User: The target is the RCK C-terminal domain of a TrkA homolog, a Trk system potassium uptake protein from Archaeoglobus fulgidus. The binder is a nanobody, numbered sequentially along its chain.

Target sequence: MRIETLAEIEGTAVVEVVVRNTRLVGKALKDLPLPKDAIIGAIVRGNECLIPRGDTTIEYEDRLLVFAKWDEIEKIEEIFR

Starting nanobody: QVQLQESGGGLVQAGGSLRLSCAASGRTDRLYFMGWFRQAPGKEREFVATIDLDGGSTYYTDSVKGRFTISRDNAKNTVYLQMNSLKPDDTAVYYCAAGRYASSIYYKPQVYKYWGQGTQVTVSS

Modelled complex:
């Protein structure tokens, strides 16, 4: 239930990930161990959509919109597990 | 890790019925969807139906609604496609597919990591 695929653009998946791993709360996006080809393009926090920067920090229950290749989704799941 | 085996395909006259089965084996505990796609000669593989293995919600392409029913067994490792009121346009190779994650784009083949080898369904007029 932490990951849902929402869309696909030319072999790239748009994936929603819910932040439930408290070890990651407060980390800046640039410091997350994402695959090199993965990018967090938006954060849905409450009723607002944030366009993040590398120094943007994640919070508990943030919904991250991640752009990633299909074969990287399992790695992304493990990171946020 | 997951193997899918279809059965139940064959030749049937228009108006008839067939039931397809797909058995999953291997690491099936992490599957979210199991469903069916079909491909007619010279055409793209198209979505037919899928079922959420946990919640039991079902989804169908418009052209089969009211005629096809997808269901699952109690162990959630076999799915069935009951195909009624078959038409010549339903002629295709039917593929079982399984995916690991929730998806609002469940109708796209890319959502499904595992695939069967397909079973032929032929509907004669």
């Amino acid at each position: 239930m932490r990951i849902e695929t929402l869309a696909e653009i030319e072999g790239t998946a748009v994936v929603e990930v819910v932040v439930r791993n408290t070890r990651l709360v407060g980390k800046a996006l640039k410091d997350l161990p994402l695959p090199k080809d993965a990018i967090i393009g938006a954060i849905v926090r409450g009723n607002e959509c944030l366009i993040p920067r590398g120094d943007t920090t994640i919070e508990y229950e943030d919904r991250l919109l991640v752009f990633a290749k299909w074969d990287e989704i399992e790695k992304i799941e493990e990171i946020f597990r | 890790q997951v193997q899918l085996q279809e059965s139940g395909g064959g030749l049937v006259q228009a108006g008839g019925s067939l039931r397809l089965s797909c058995a999953a084996s291997g690491r099936t505990d992490r599957l979210y969807f199991m469903g069916w796609f079909r491909q007619a000669p010279g055409k793209e593989r198209e979505f037919v139906a899928t079922i959420d293995l946990d919640g039991g919600s079902t989804y169908y392409t418009d052209s089969v609604k009211g005629r096809f029913t997808i269901s699952r067994d109690n162990a959630k490792n076999t799915v069935y496609l009951q195909m009624n009121s078959l038409k010549p346009d339903d002629t295709a190779v039917y593929y079982c597919a399984a995916g690991r994650y929730a998806s609002s784009i469940y109708y796209k083949p890319q959502v499904y990591k595992y695939w069967g080898q397909g079973t032929q369904v032929t509907v004669s007029s």

Where do they meet?

Expert: The site combines the target's strand from I3 to E8, helical residues W70, I73, E74 and E77, and loop residue R81. It is acidic, with hydrophobic patches, and the nanobody reaches it mainly through CDR3. All structures and binding changes here are computed and would need experimental confirmation.

User: What does the first step, R100->Y in CDR3, do?

Expert: Computed binding goes down sharply. The binder's R100 forms salt bridges with the target's E74 and E77, and the variant has no reliable pose. Neutral tyrosine probably cannot replace that charge pairing.

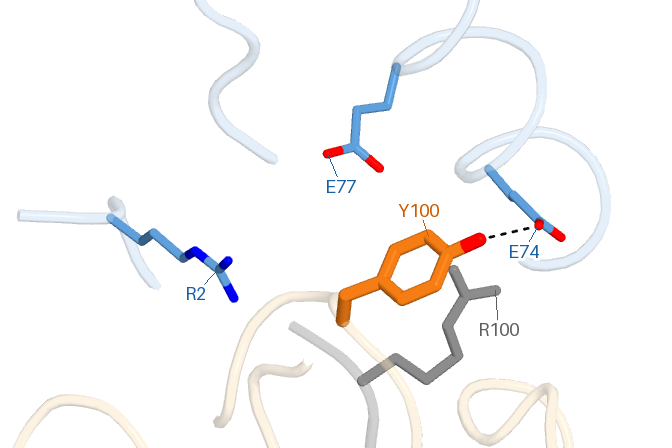
R100->Y near target E74 and E77, with the old side chain gray, the new one orange and target residues blue. Only one of the repeated predictions is pictured each time, with dashes for its possible hydrogen bonds; some don't hold up in repeat predictions, and the text doesn't count them.

User: And Q110->Y, further along CDR3?

Expert: Computed binding falls steeply. Q110 rests against the target's W70, whereas the tyrosine variant cannot be placed with confidence. Its long ring may be too bulky here.

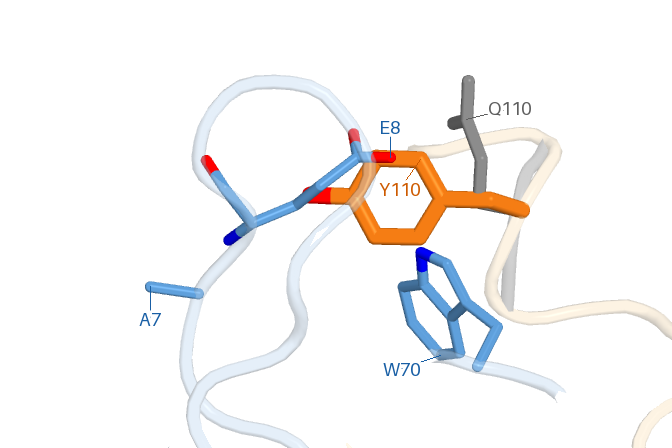
Q110->Y overlaid on the earlier pose, near target A7, E8 and W70.

User: What about R30->A/I105->A/K113->I, spanning CDR1 and CDR3?

Expert: Computed binding goes far down, leaving no dependable pose. The step removes possible repulsion between binder R30 and target R81, but also I105's packing against target L6, A7 and W70, and K113's salt bridge to target E74. Their effects cannot be separated.

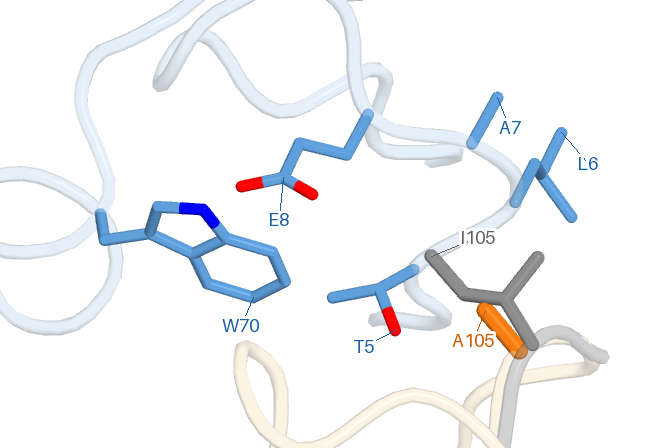
I105->A overlaid on the earlier pose, near target L6, A7 and W70.

User: How does I105->V fare alone?

Expert: Computed binding drops heavily, and the pose becomes uncertain. Valine is only one carbon smaller, which suggests that isoleucine's full reach is needed to cover the target's L6, A7 and W70.

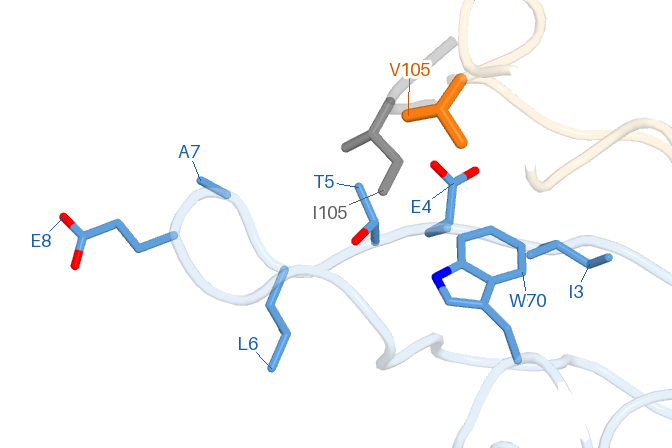
I105->V beside target L6, A7 and W70.

User: What happens with Y101->F in CDR3?

Expert: Computed binding goes up, making this the current lead. Y101 lies against the target's I3, I73 and E77 and hydrogen-bonds to E77. Phenylalanine gives up that bond, keeps the packing and also touches E74, as does binder K113 more closely. This partly hydrophobic spot seems to value the ring over the hydroxyl.

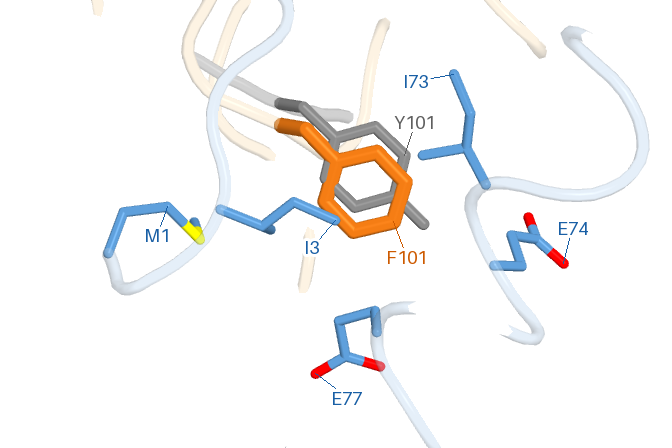
Y101->F among target I3, I73, E74 and E77.

User: And its neighbor, A102->K?

Expert: Computed binding holds about level, so the substitution is not kept. Both residues touch the target's E4 and form a backbone hydrogen bond with T5. Lysine gains no salt bridge despite the nearby acid.

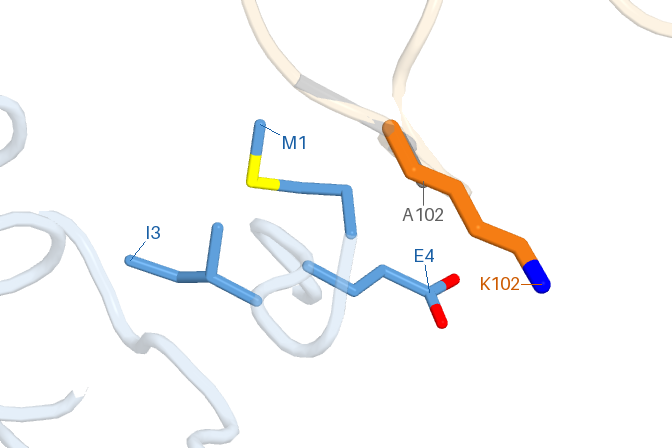
A102->K beside target I3 and E4.

User: What does A102->Y/Q110->R/Y112->W do within CDR3?

Expert: It sends computed binding far down, with no trustworthy pose. In the lead, A102 meets target E4 and T5, Q110 meets W70, and Y112 has no steady contact. Three larger side chains may crowd the loop, but none can be singled out.

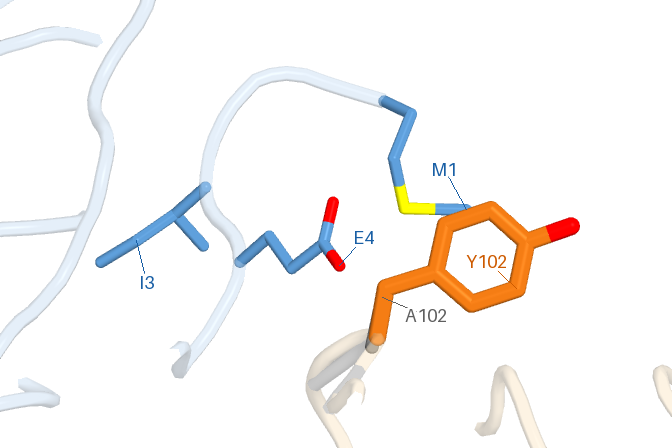
A102->Y near target I3 and E4.

User: How about Y32->R in CDR1, as part of Y32->R/S104->T/Q110->Y?

Expert: Computed binding goes down a long way, and the placement is unresolved. In the lead, Y32 touches target M1, while S104 hydrogen-bonds to E4 and T5 and touches L6. Q110->Y is damaging alone in the starting design, so it could account for this.

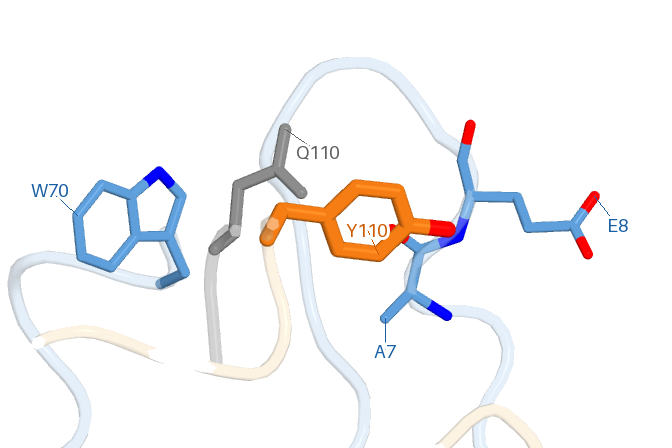
Q110->Y near target A7, E8 and W70.

User: What follows from F101->V?

Expert: A large fall in computed binding, with no settled pose. Valine is hydrophobic but probably too short to span the target's I3, I73, E74 and E77 as the ring does.

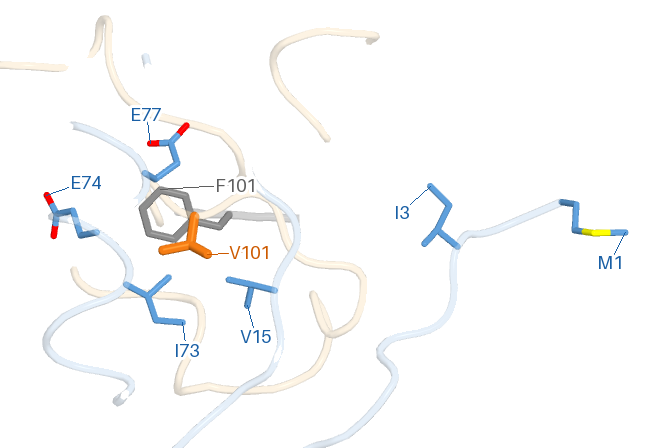
F101->V near target I3, I73, E74 and E77.

User: And S103->T/Q110->R/V111->F, all in CDR3?

Expert: Computed binding declines sharply, and no reliable pose emerges. In the lead, S103 hydrogen-bonds to target T5, while Q110 and V111 lean on W70. Enlarging both may overfill that space, though no substitution is isolated.

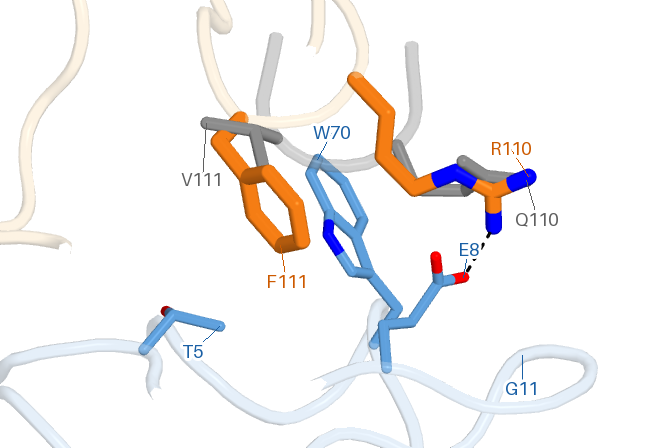
Q110->R and V111->F near target T5, E8 and W70.

User: What about Y32->F/F101->N/A102->W?

Expert: Computed binding plunges, leaving the pose in doubt. The step alters the residues touching target M1, I3 and E4. Replacing the ring at 101 with small, polar asparagine is a plausible cause, given the valine result, but the others may contribute.

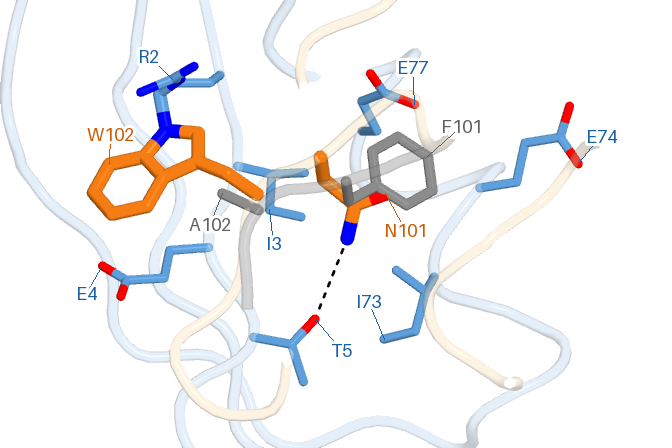
F101->N and A102->W near target I3, E4, I73 and E77.

User: What does S103->T do by itself?

Expert: Computed binding goes down. Serine hydrogen-bonds to both the backbone and side chain of target T5, while threonine keeps only the backbone bond. Its extra methyl may misalign the hydroxyl, and a new contact between binder V111 and T5 apparently does not compensate.

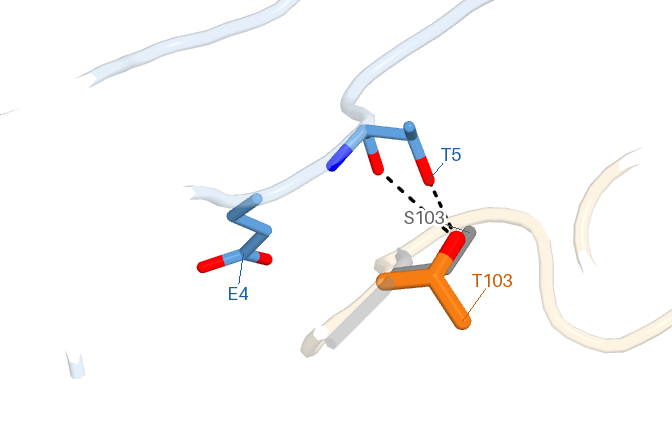
S103->T beside target E4 and T5.

User: And Q110->H?

Expert: Computed binding rises, and H110 joins F101 in the current lead. Histidine keeps glutamine's packing against target W70 and adds hydrogen bonds to E8 and W70. Its compact, polar ring seems to suit a space that tyrosine does not.

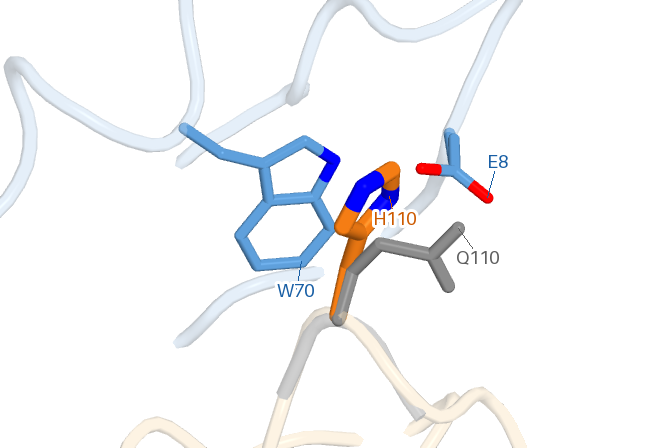
Q110->H beside target E8 and W70.

User: How does Y32->D in CDR1 fare?

Expert: Computed binding goes down steeply, with no dependable pose. Y32 has no steady target contact in this lead, so contacts do not explain it. An added negative charge may be unwelcome near an acidic site.

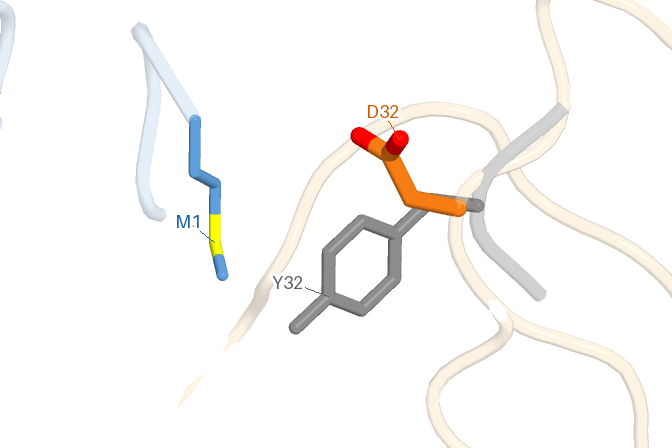
Y32->D near target M1.

User: What happens with Y32->F/A102->K/S104->R?

Expert: Computed binding goes up, and all three are carried into the current lead. R104 trades serine's hydrogen bonds to the backbone of target E4 and L6 for a salt bridge with E4 and packing against L6, keeping the backbone bond to T5. Position 32 still lacks steady contact, K102 keeps alanine's contacts, and binder S103 loses its bond to T5's backbone. The salt bridge may help, but no substitution can take sole credit.

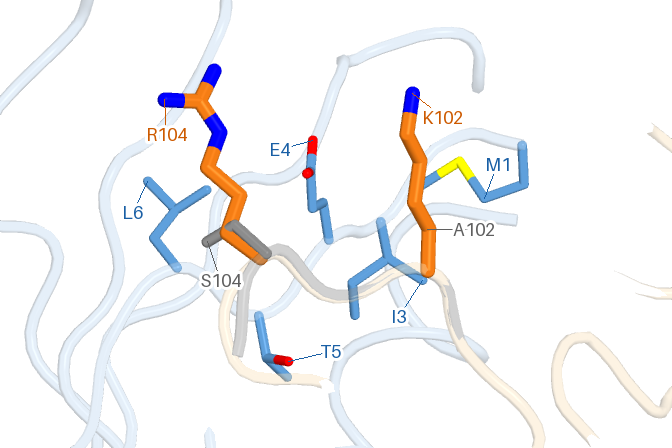
S104->R and A102->K along target E4, T5 and L6.

User: And K102->R/K108->R/V111->L in CDR3?

Expert: Computed binding drops far, and the pose is no longer reliable. In the lead, K102 meets target E4 and T5, K108 forms a salt bridge with E8, and V111 touches W70. The charges are preserved, so size or shape may matter, though the responsible position is unknown.

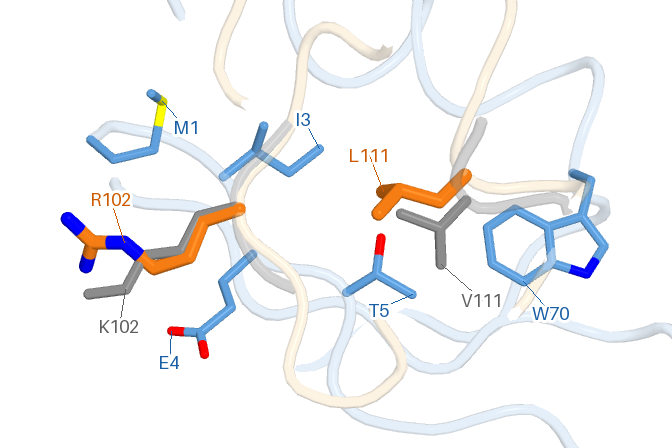
K102->R and V111->L near target E4, T5 and W70.

User: Which design is best overall?

Expert: The one carrying Y32->F/Y101->F/A102->K/S104->R/Q110->H. Its computed binding is far above the start's, and its predicted interface is confident.

Final sequence: QVQLQESGGGLVQAGGSLRLSCAASGRTDRLFFMGWFRQAPGKEREFVATIDLDGGSTYYTDSVKGRFTISRDNAKNTVYLQMNSLKPDDTAVYYCAAGRFKSRIYYKPHVYKYWGQGTQVTVSS

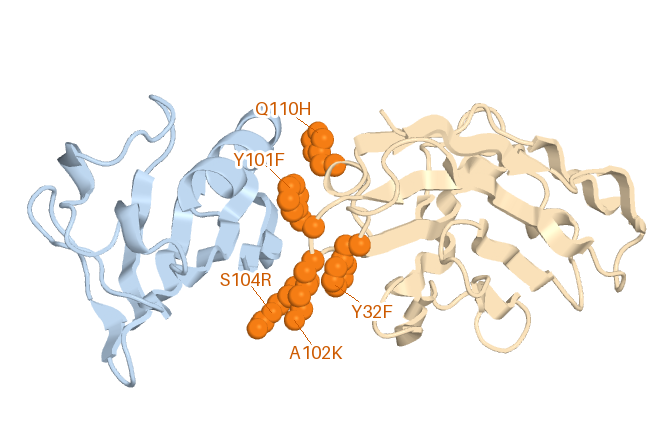
The final complex, with the target pale blue, the binder pale orange and changed side chains as orange spheres.

User: What does this target want from a binder?

Expert: The predictions favor a CDR3 that pairs with the target's strand, with backbone bonds from 102 and 104 to T5 and serine at 103. They favor phenylalanine at 101 against target I3 and I73, isoleucine at 105 over L6, A7 and W70, and histidine at 110 bridging E8 and W70, with V111 alongside. Positive side chains meet the target's acids: R100 and K113 at E74, R104 at E4 and K108 at E8, although only R100 is changed in isolation among these.

They argue against shrinking 101 or 105, tyrosine at 100 or 110, threonine at 103 and aspartate at 32. Enlarging 111 also looks risky, though that evidence comes only from combined substitutions.